# Mutational analysis of a minibinder against an efflux adaptor subunit

The target is the efflux RND transporter periplasmic adaptor subunit from Prosthecochloris.

Target sequence: MAVSFCLVLGACHGGGESLPSAAHDVVRAETDGVAEALQVVRPGGEDVIAVPSSAVFMRGQLEGLQVLGPDGAMSVRWVRTGSEMDGTVAVLSGLDAGEIVVVPYDPSLEEGDLVTPKQ

Starting minibinder sequence: MSRERLRRYLEALERLLEAVRDEIDERKYRKLERDRDTVEEVIDKASSPELERQLETSIAKEIRRIARKAGRYGAPDAEEIYERIMREAA

All structures and binding effects described here are computational predictions, not measurements.

## Binder helices 2 and 3 along the target surface

The first mutant is K45->R/S58->L/R65->N. On binder helix 2, K45 rests against target Q61 and L62. On helix 3, S58 hydrogen-bonds to target W78, and R65 forms a salt bridge with target D96 near the like-charged R77. The mutant is predicted to bind far less readily and is discarded. It has no reliably modelled pose, so contacts cannot explain the loss.

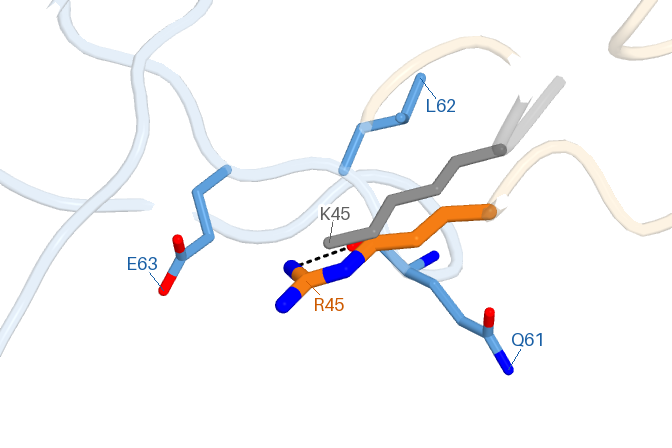
K45->R with target Q61, L62 and E63 (old side chain gray, new one orange, target residues blue). These views use one predicted model apiece and draw its polar contacts as dashes; the text follows the consensus of the predictions, so the two can differ.

K45->S/Q54->L/R65->M replaces the same two basic residues, along with Q54 on helix 3, which grazes target R59. The combination is computed to be strongly affinity-reducing and is dropped. Again no dependable pose emerges. Removing the salt bridge to target D96 may contribute, but no mutation is isolated.

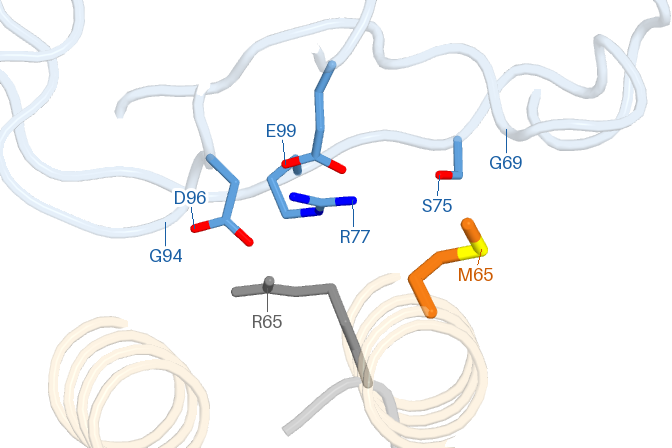
R65->M with target R77, G94, D96 and E99.

D35->E/S47->L alters a helix 2 aspartate that brushes target G94 and a loop serine with no stable partner. The modelled association seems to hold, and the starting design remains the current lead. E35 approaches the like-charged target D96, L47 just reaches target Q61, and binder T38 gains packing against target S93. These small effects may cancel.

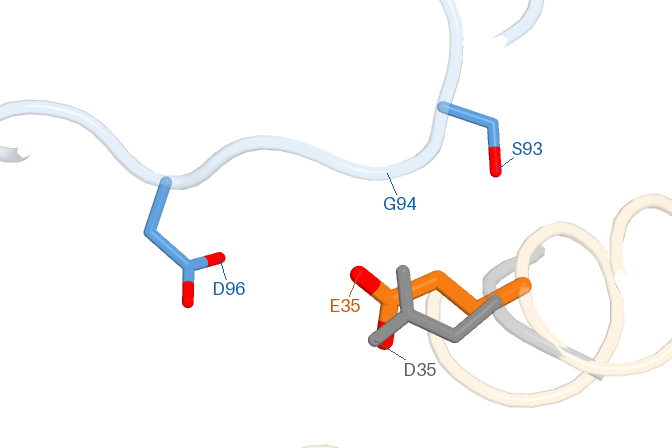
D35->E with target S93, G94 and D96.

V42->L/K45->R changes the helix 2 residues lying against target L62 and W78 (V42) and Q61 and L62 (K45). Placed in the current lead, the pair shifts predicted binding unfavorably and is rejected. L42 retains target W78, and R45 hydrogen-bonds to the target Q61 backbone while nearing the positive R80. Both leave target L62, as does binder L55, suggesting that the larger side chains together disturb a hydrophobic cluster.

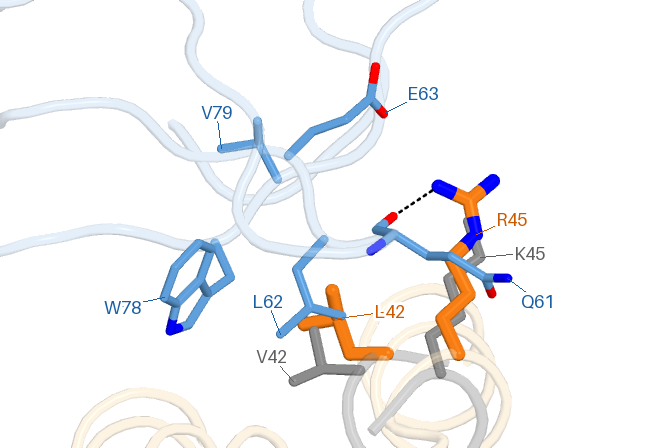
V42->L/K45->R with target Q61, L62 and W78.

R34->L replaces a helix 2 arginine in marginal contact with target L92 and S93. For this mutant the predicted affinity improves, and it becomes the current lead. Leucine touches the same residues just as lightly, so the contacts do not explain the gain, although shedding a flexible, charged side chain may help.

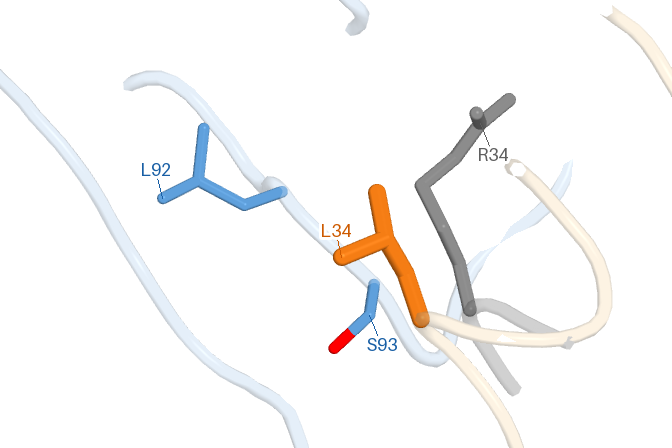
R34->L with target L92 and S93.

## The charged target residues facing helix 3

D37->M/K61->E/R72->N alters three charges. D37 on helix 2 skims target R80, while on helix 3, K61 bonds with target S75 and E111, and R72 pairs with target D96. The binder is now expected to engage the target far less readily, and the mutant is set aside. M37 still skims target R80, but E61 faces the negative E111 and N72 has no partner. Trading two salt bridges for a repulsion probably accounts for the loss.

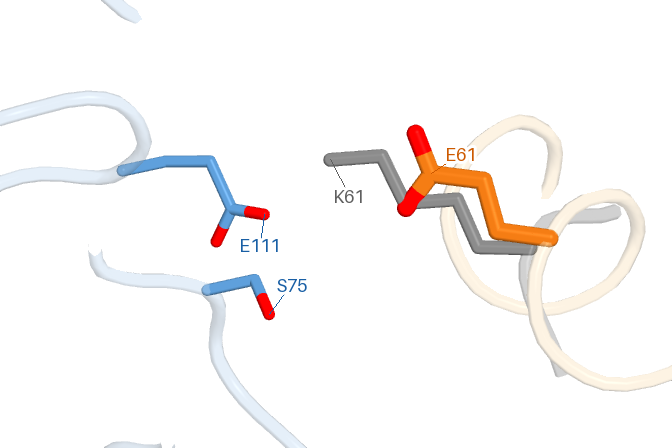
K61->E with target S75 and E111.

T57->I changes a helix 3 threonine with no persistent target contact. The prediction is affinity-enhancing, and the mutation joins the current lead. I57 lies against target E111 and binder L51 gains contact with target L62, although binder D35 loses a hydrogen bond to the target G94 backbone. The added packing may seat the helix better.

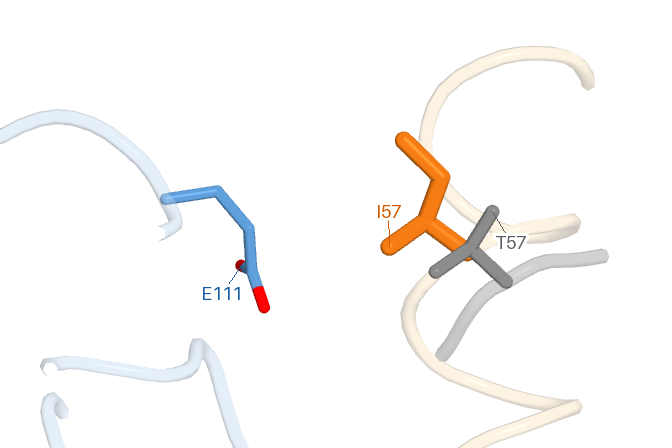
T57->I with target E111.

Q54->E gives a negative charge to the residue that grazes target R59. The computed association seems to hold, and the mutant is not adopted. E54 forms a salt bridge with target R59, and binder D35 regains its bond to target G94. An exposed ion pair may, by itself, barely repay the cost of displacing water.

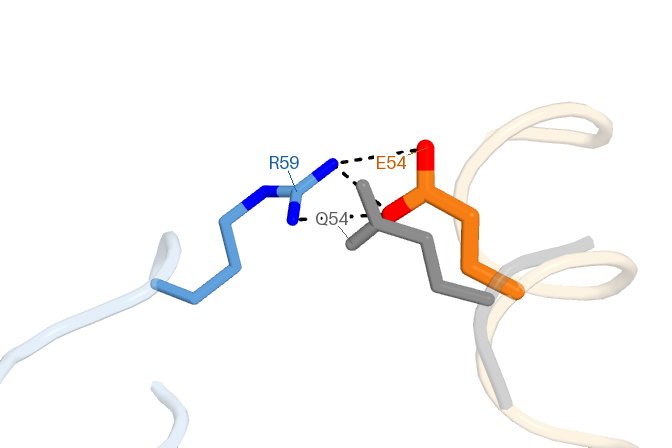
Q54->E with target R59.

E62->V replaces the helix 3 glutamate that pairs with target R77. In the current lead it shifts modelled binding very unfavorably, so glutamate stays. Valine hardly reaches target R77, and binder R65 moves its packing from target G94 to R77. A short, nonpolar side chain probably fails to supply the polar interaction this site needs.

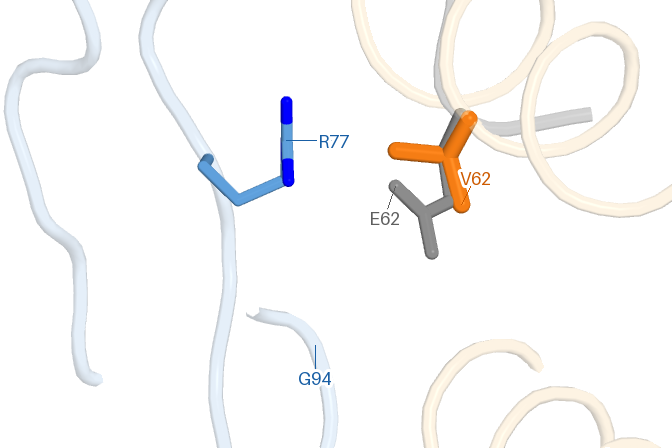
E62->V with target R77 and G94.

Q54->E/S58->T/E62->Q spans successive turns of helix 3, where the old residues respectively graze target R59, hydrogen-bond to W78 and pair with R77. The predicted affinity improves, and all three mutations are carried forward. E54 bridges to target R59 and lies against it and W78. T58 keeps the hydrogen bond and adds packing on target W78, while Q62 exchanges its salt bridge for contact with target R77 and W78 and a bond to the W78 backbone. Binder I57 loosens from target E111. Closer enclosure of the tryptophan likely underlies the joint gain.

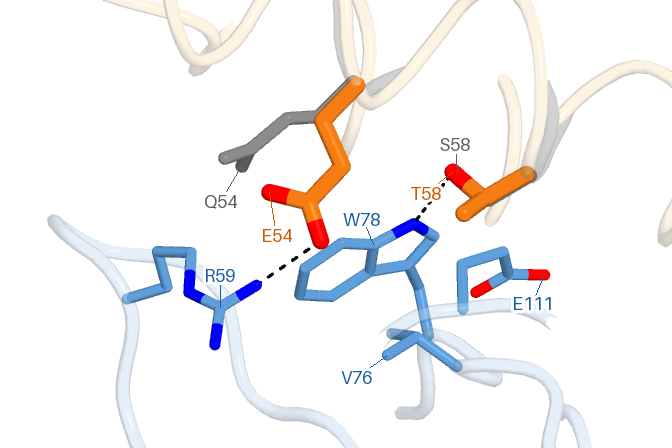
Q54->E/S58->T with target R59, V76, W78 and E111.

## Helix 1 and the surroundings of target W78

E23->Q neutralizes a helix 1 residue with no lasting target contact. The binder is predicted to bind as before, and the current lead is unchanged. Q23 also stays off the target, which presumably makes this charge unimportant.

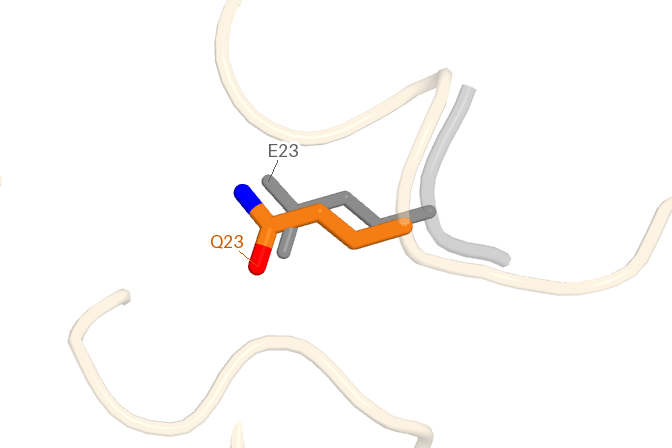
E23->Q, with no target residue near enough to be drawn.

L51->E/E54->Q/Q62->E replaces a helix 3 leucine resting on target R59 and L62, and reverts two residues that contact target W78 and, respectively, R59 and R77. The set is modelled as strongly affinity-reducing and is discarded. E62 restores the salt bridge to target R77, but E51 and Q54 both disengage. This end of the helix has probably lost its anchorage.

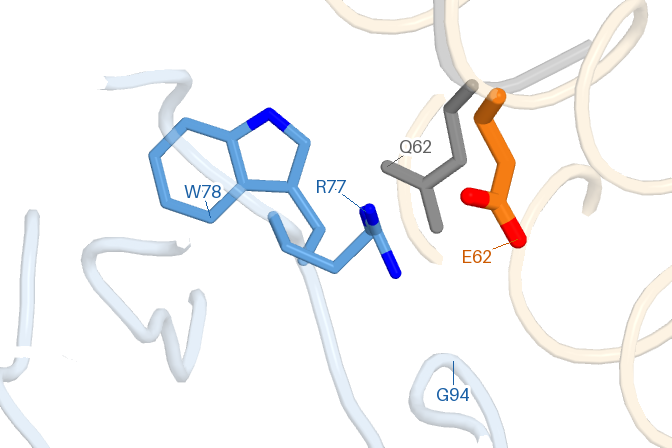
Q62->E with target R77, W78 and G94.

E54->H changes only the glutamate that pairs with target R59 and leans on W78. The predicted association seems to deteriorate, so E54 is retained. Histidine makes only glancing contact with target R59, W78 and E111. Its largely neutral ring apparently cannot reproduce the combination of charge pairing and packing.

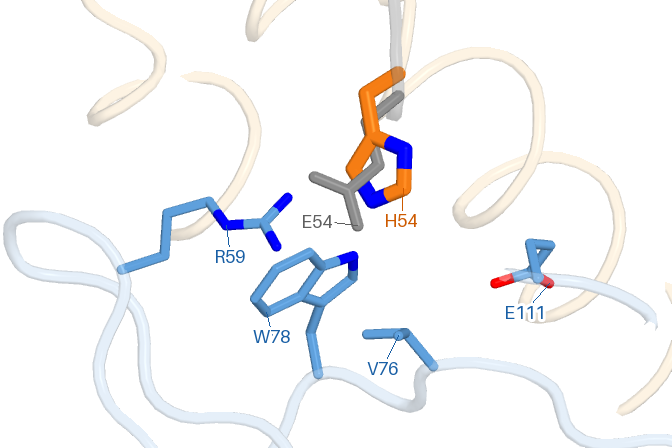
E54->H with target R59, V76, W78 and E111.

T38->D replaces a helix 2 threonine that sits against target V79 and hydrogen-bonds to S93. Introduced into the current lead, it shifts computed binding very unfavorably and is rejected. D38 keeps that bond and gains a salt bridge with target R80, but gives up V79. Binder D35 also loses its bond to target G94, and binder R72 its bridge to target D96. The new ion pair seems a poor substitute for threonine's fit and may pull the binder out of position.

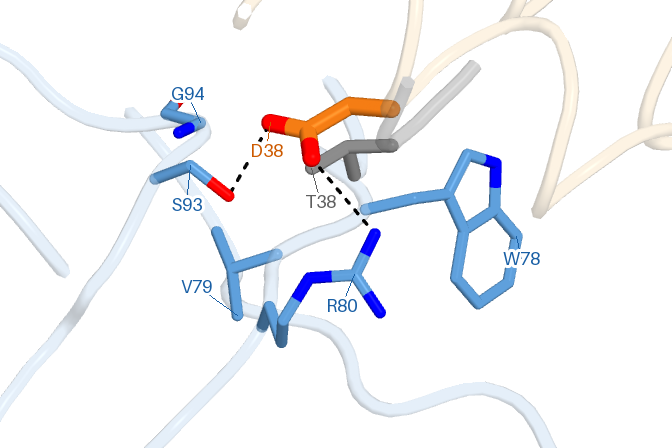
T38->D with target V79, R80, S93 and G94.

## The target's G94 loop and the neighboring strands

I57->P/R65->F alters an isoleucine now only brushing target E111 and an arginine that lies against target R77 and bonds to G94 and D96. The expected affinity holds steady, and neither mutation is kept. F65 spreads over target R77, G94, L95 and D96, while P57 has no stable contact and binder L51 and E54 lose some packing. Aromatic contact may offset both the lost polar bonds and proline's tendency to distort helices.

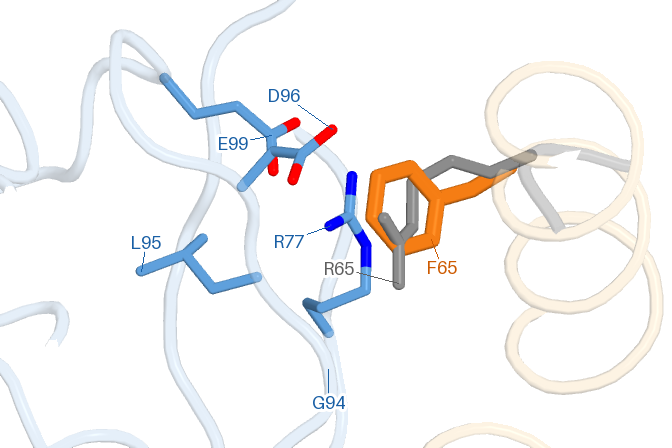
R65->F with target R77, G94, L95 and D96.

K45->R/Q62->E exchanges the lysine on target Q61 and L62 and the glutamine on target R77 and W78. In the model this mutant binds about as readily as the current lead, which stands. R45 keeps only target Q61, and E62 pairs with target R77. Both mutations appear tolerable, which points to their companions as the likelier causes of the earlier losses.

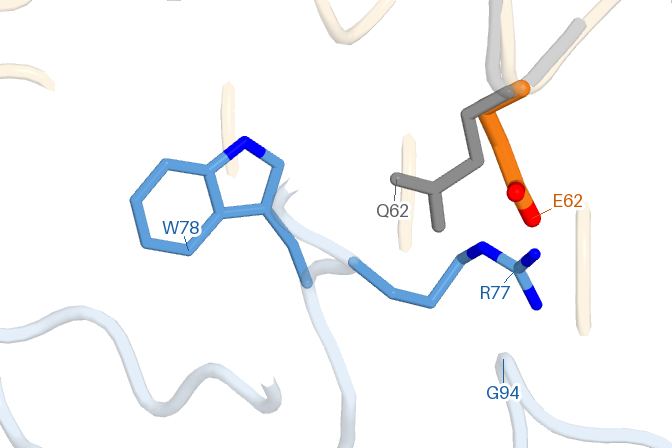
Q62->E with target R77, W78 and G94.

L34->V shortens a side chain that only just reaches target S93. It is computed to be affinity-neutral, and leucine stays. Valine makes the same faint contact, while binder D35 loses its bond to target G94. The earlier gain here may therefore owe more to removing arginine than to leucine's particular shape.

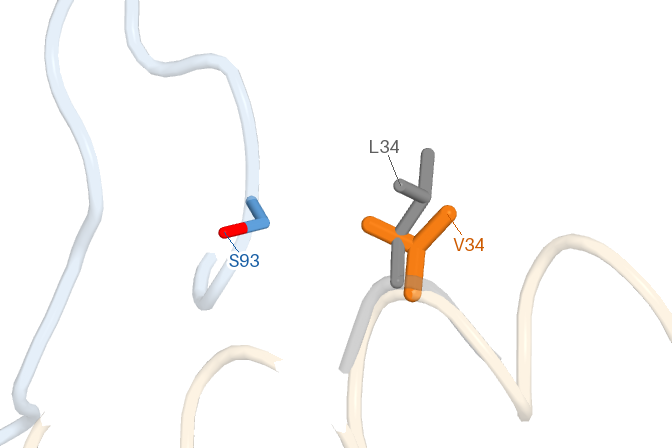
L34->V with target S93.

L51->Y/T58->R enlarges the leucine on target R59 and L62 and the threonine bonded to target W78. Added to the current lead, the pair shifts predicted binding very unfavorably and is dropped. Y51 retains only target R59, and R58 turns from target W78 toward V76 and a salt bridge with E111. Binder E54 also loses its packing. The new charge pair probably cannot compensate for reduced contact with target L62 and W78.

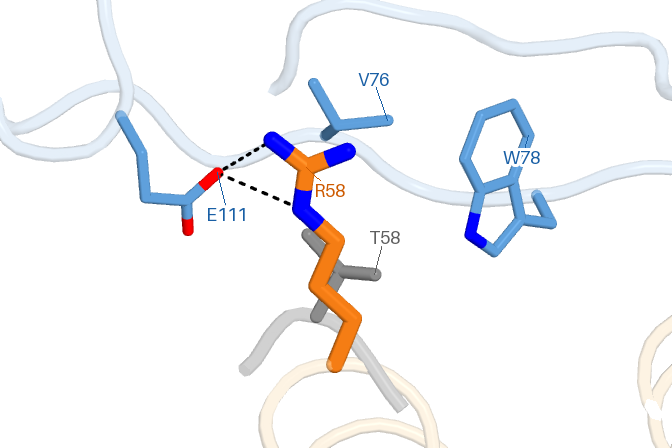
T58->R with target V76, W78 and E111.

D35->E/Y82->S lengthens the aspartate bonded to the target G94 backbone and replaces a helix 4 tyrosine with no regular target contact. The modelled affinity improves, and this mutant becomes the current lead. E35 hydrogen-bonds to both target S93 and G94 despite the nearby negative D96, and the backbone of binder L34 also bonds to target S93. S82 remains off the interface. The added bonds are a plausible cause, but D35->E brought no gain alongside S47->L, so neither mutation can be credited alone.

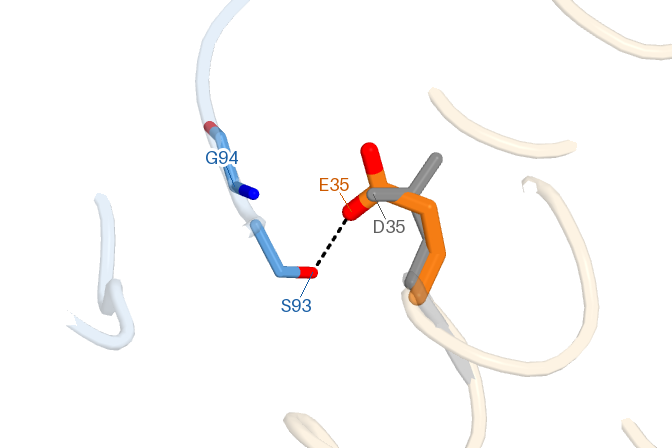
D35->E with target S93 and G94.

## The interface as a whole

The best design carries R34->L/D35->E/Q54->E/T57->I/S58->T/E62->Q/Y82->S. It is predicted to bind far better than the starting design, with a confidently modelled interface.

Final sequence: MSRERLRRYLEALERLLEAVRDEIDERKYRKLELERDTVEEVIDKASSPELERELEITIAKQIRRIARKAGRYGAPDAEEISERIMREAA

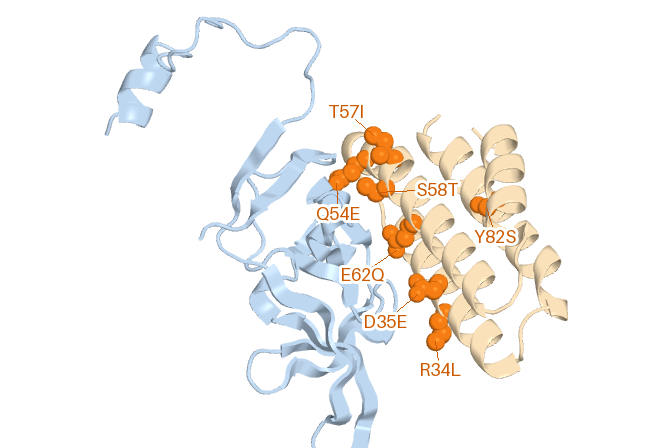
The final complex, with the target pale blue, the binder pale orange and side chains that differ from the start as orange spheres.

The predictions favor a binder that covers target L62 and W78 with moderately sized aliphatic side chains, here V42, L51 and L55. Beside these, they favor residues that combine packing with a polar bond: T38 at target V79 and S93, E54 at target R59, and T58 at target W78. Binder position 62 accepts glutamine or glutamate opposite target R77.

At the periphery, the favored binder presents K61 to target E111, K69 and R72 to target D96, E41 to target R80, and E35 to target S93 and G94. Leucine or valine suits binder position 34, and position 65 appears to accept phenylalanine as well as arginine.

The predictions disfavor aspartate at binder position 38 and valine at 62, and less severely histidine at 54. On the evidence of combined mutations, they also argue against an acid at 51 or 61 and against bulkier residues at 42, 51 or 58, even when the lost packing is exchanged for a new salt bridge.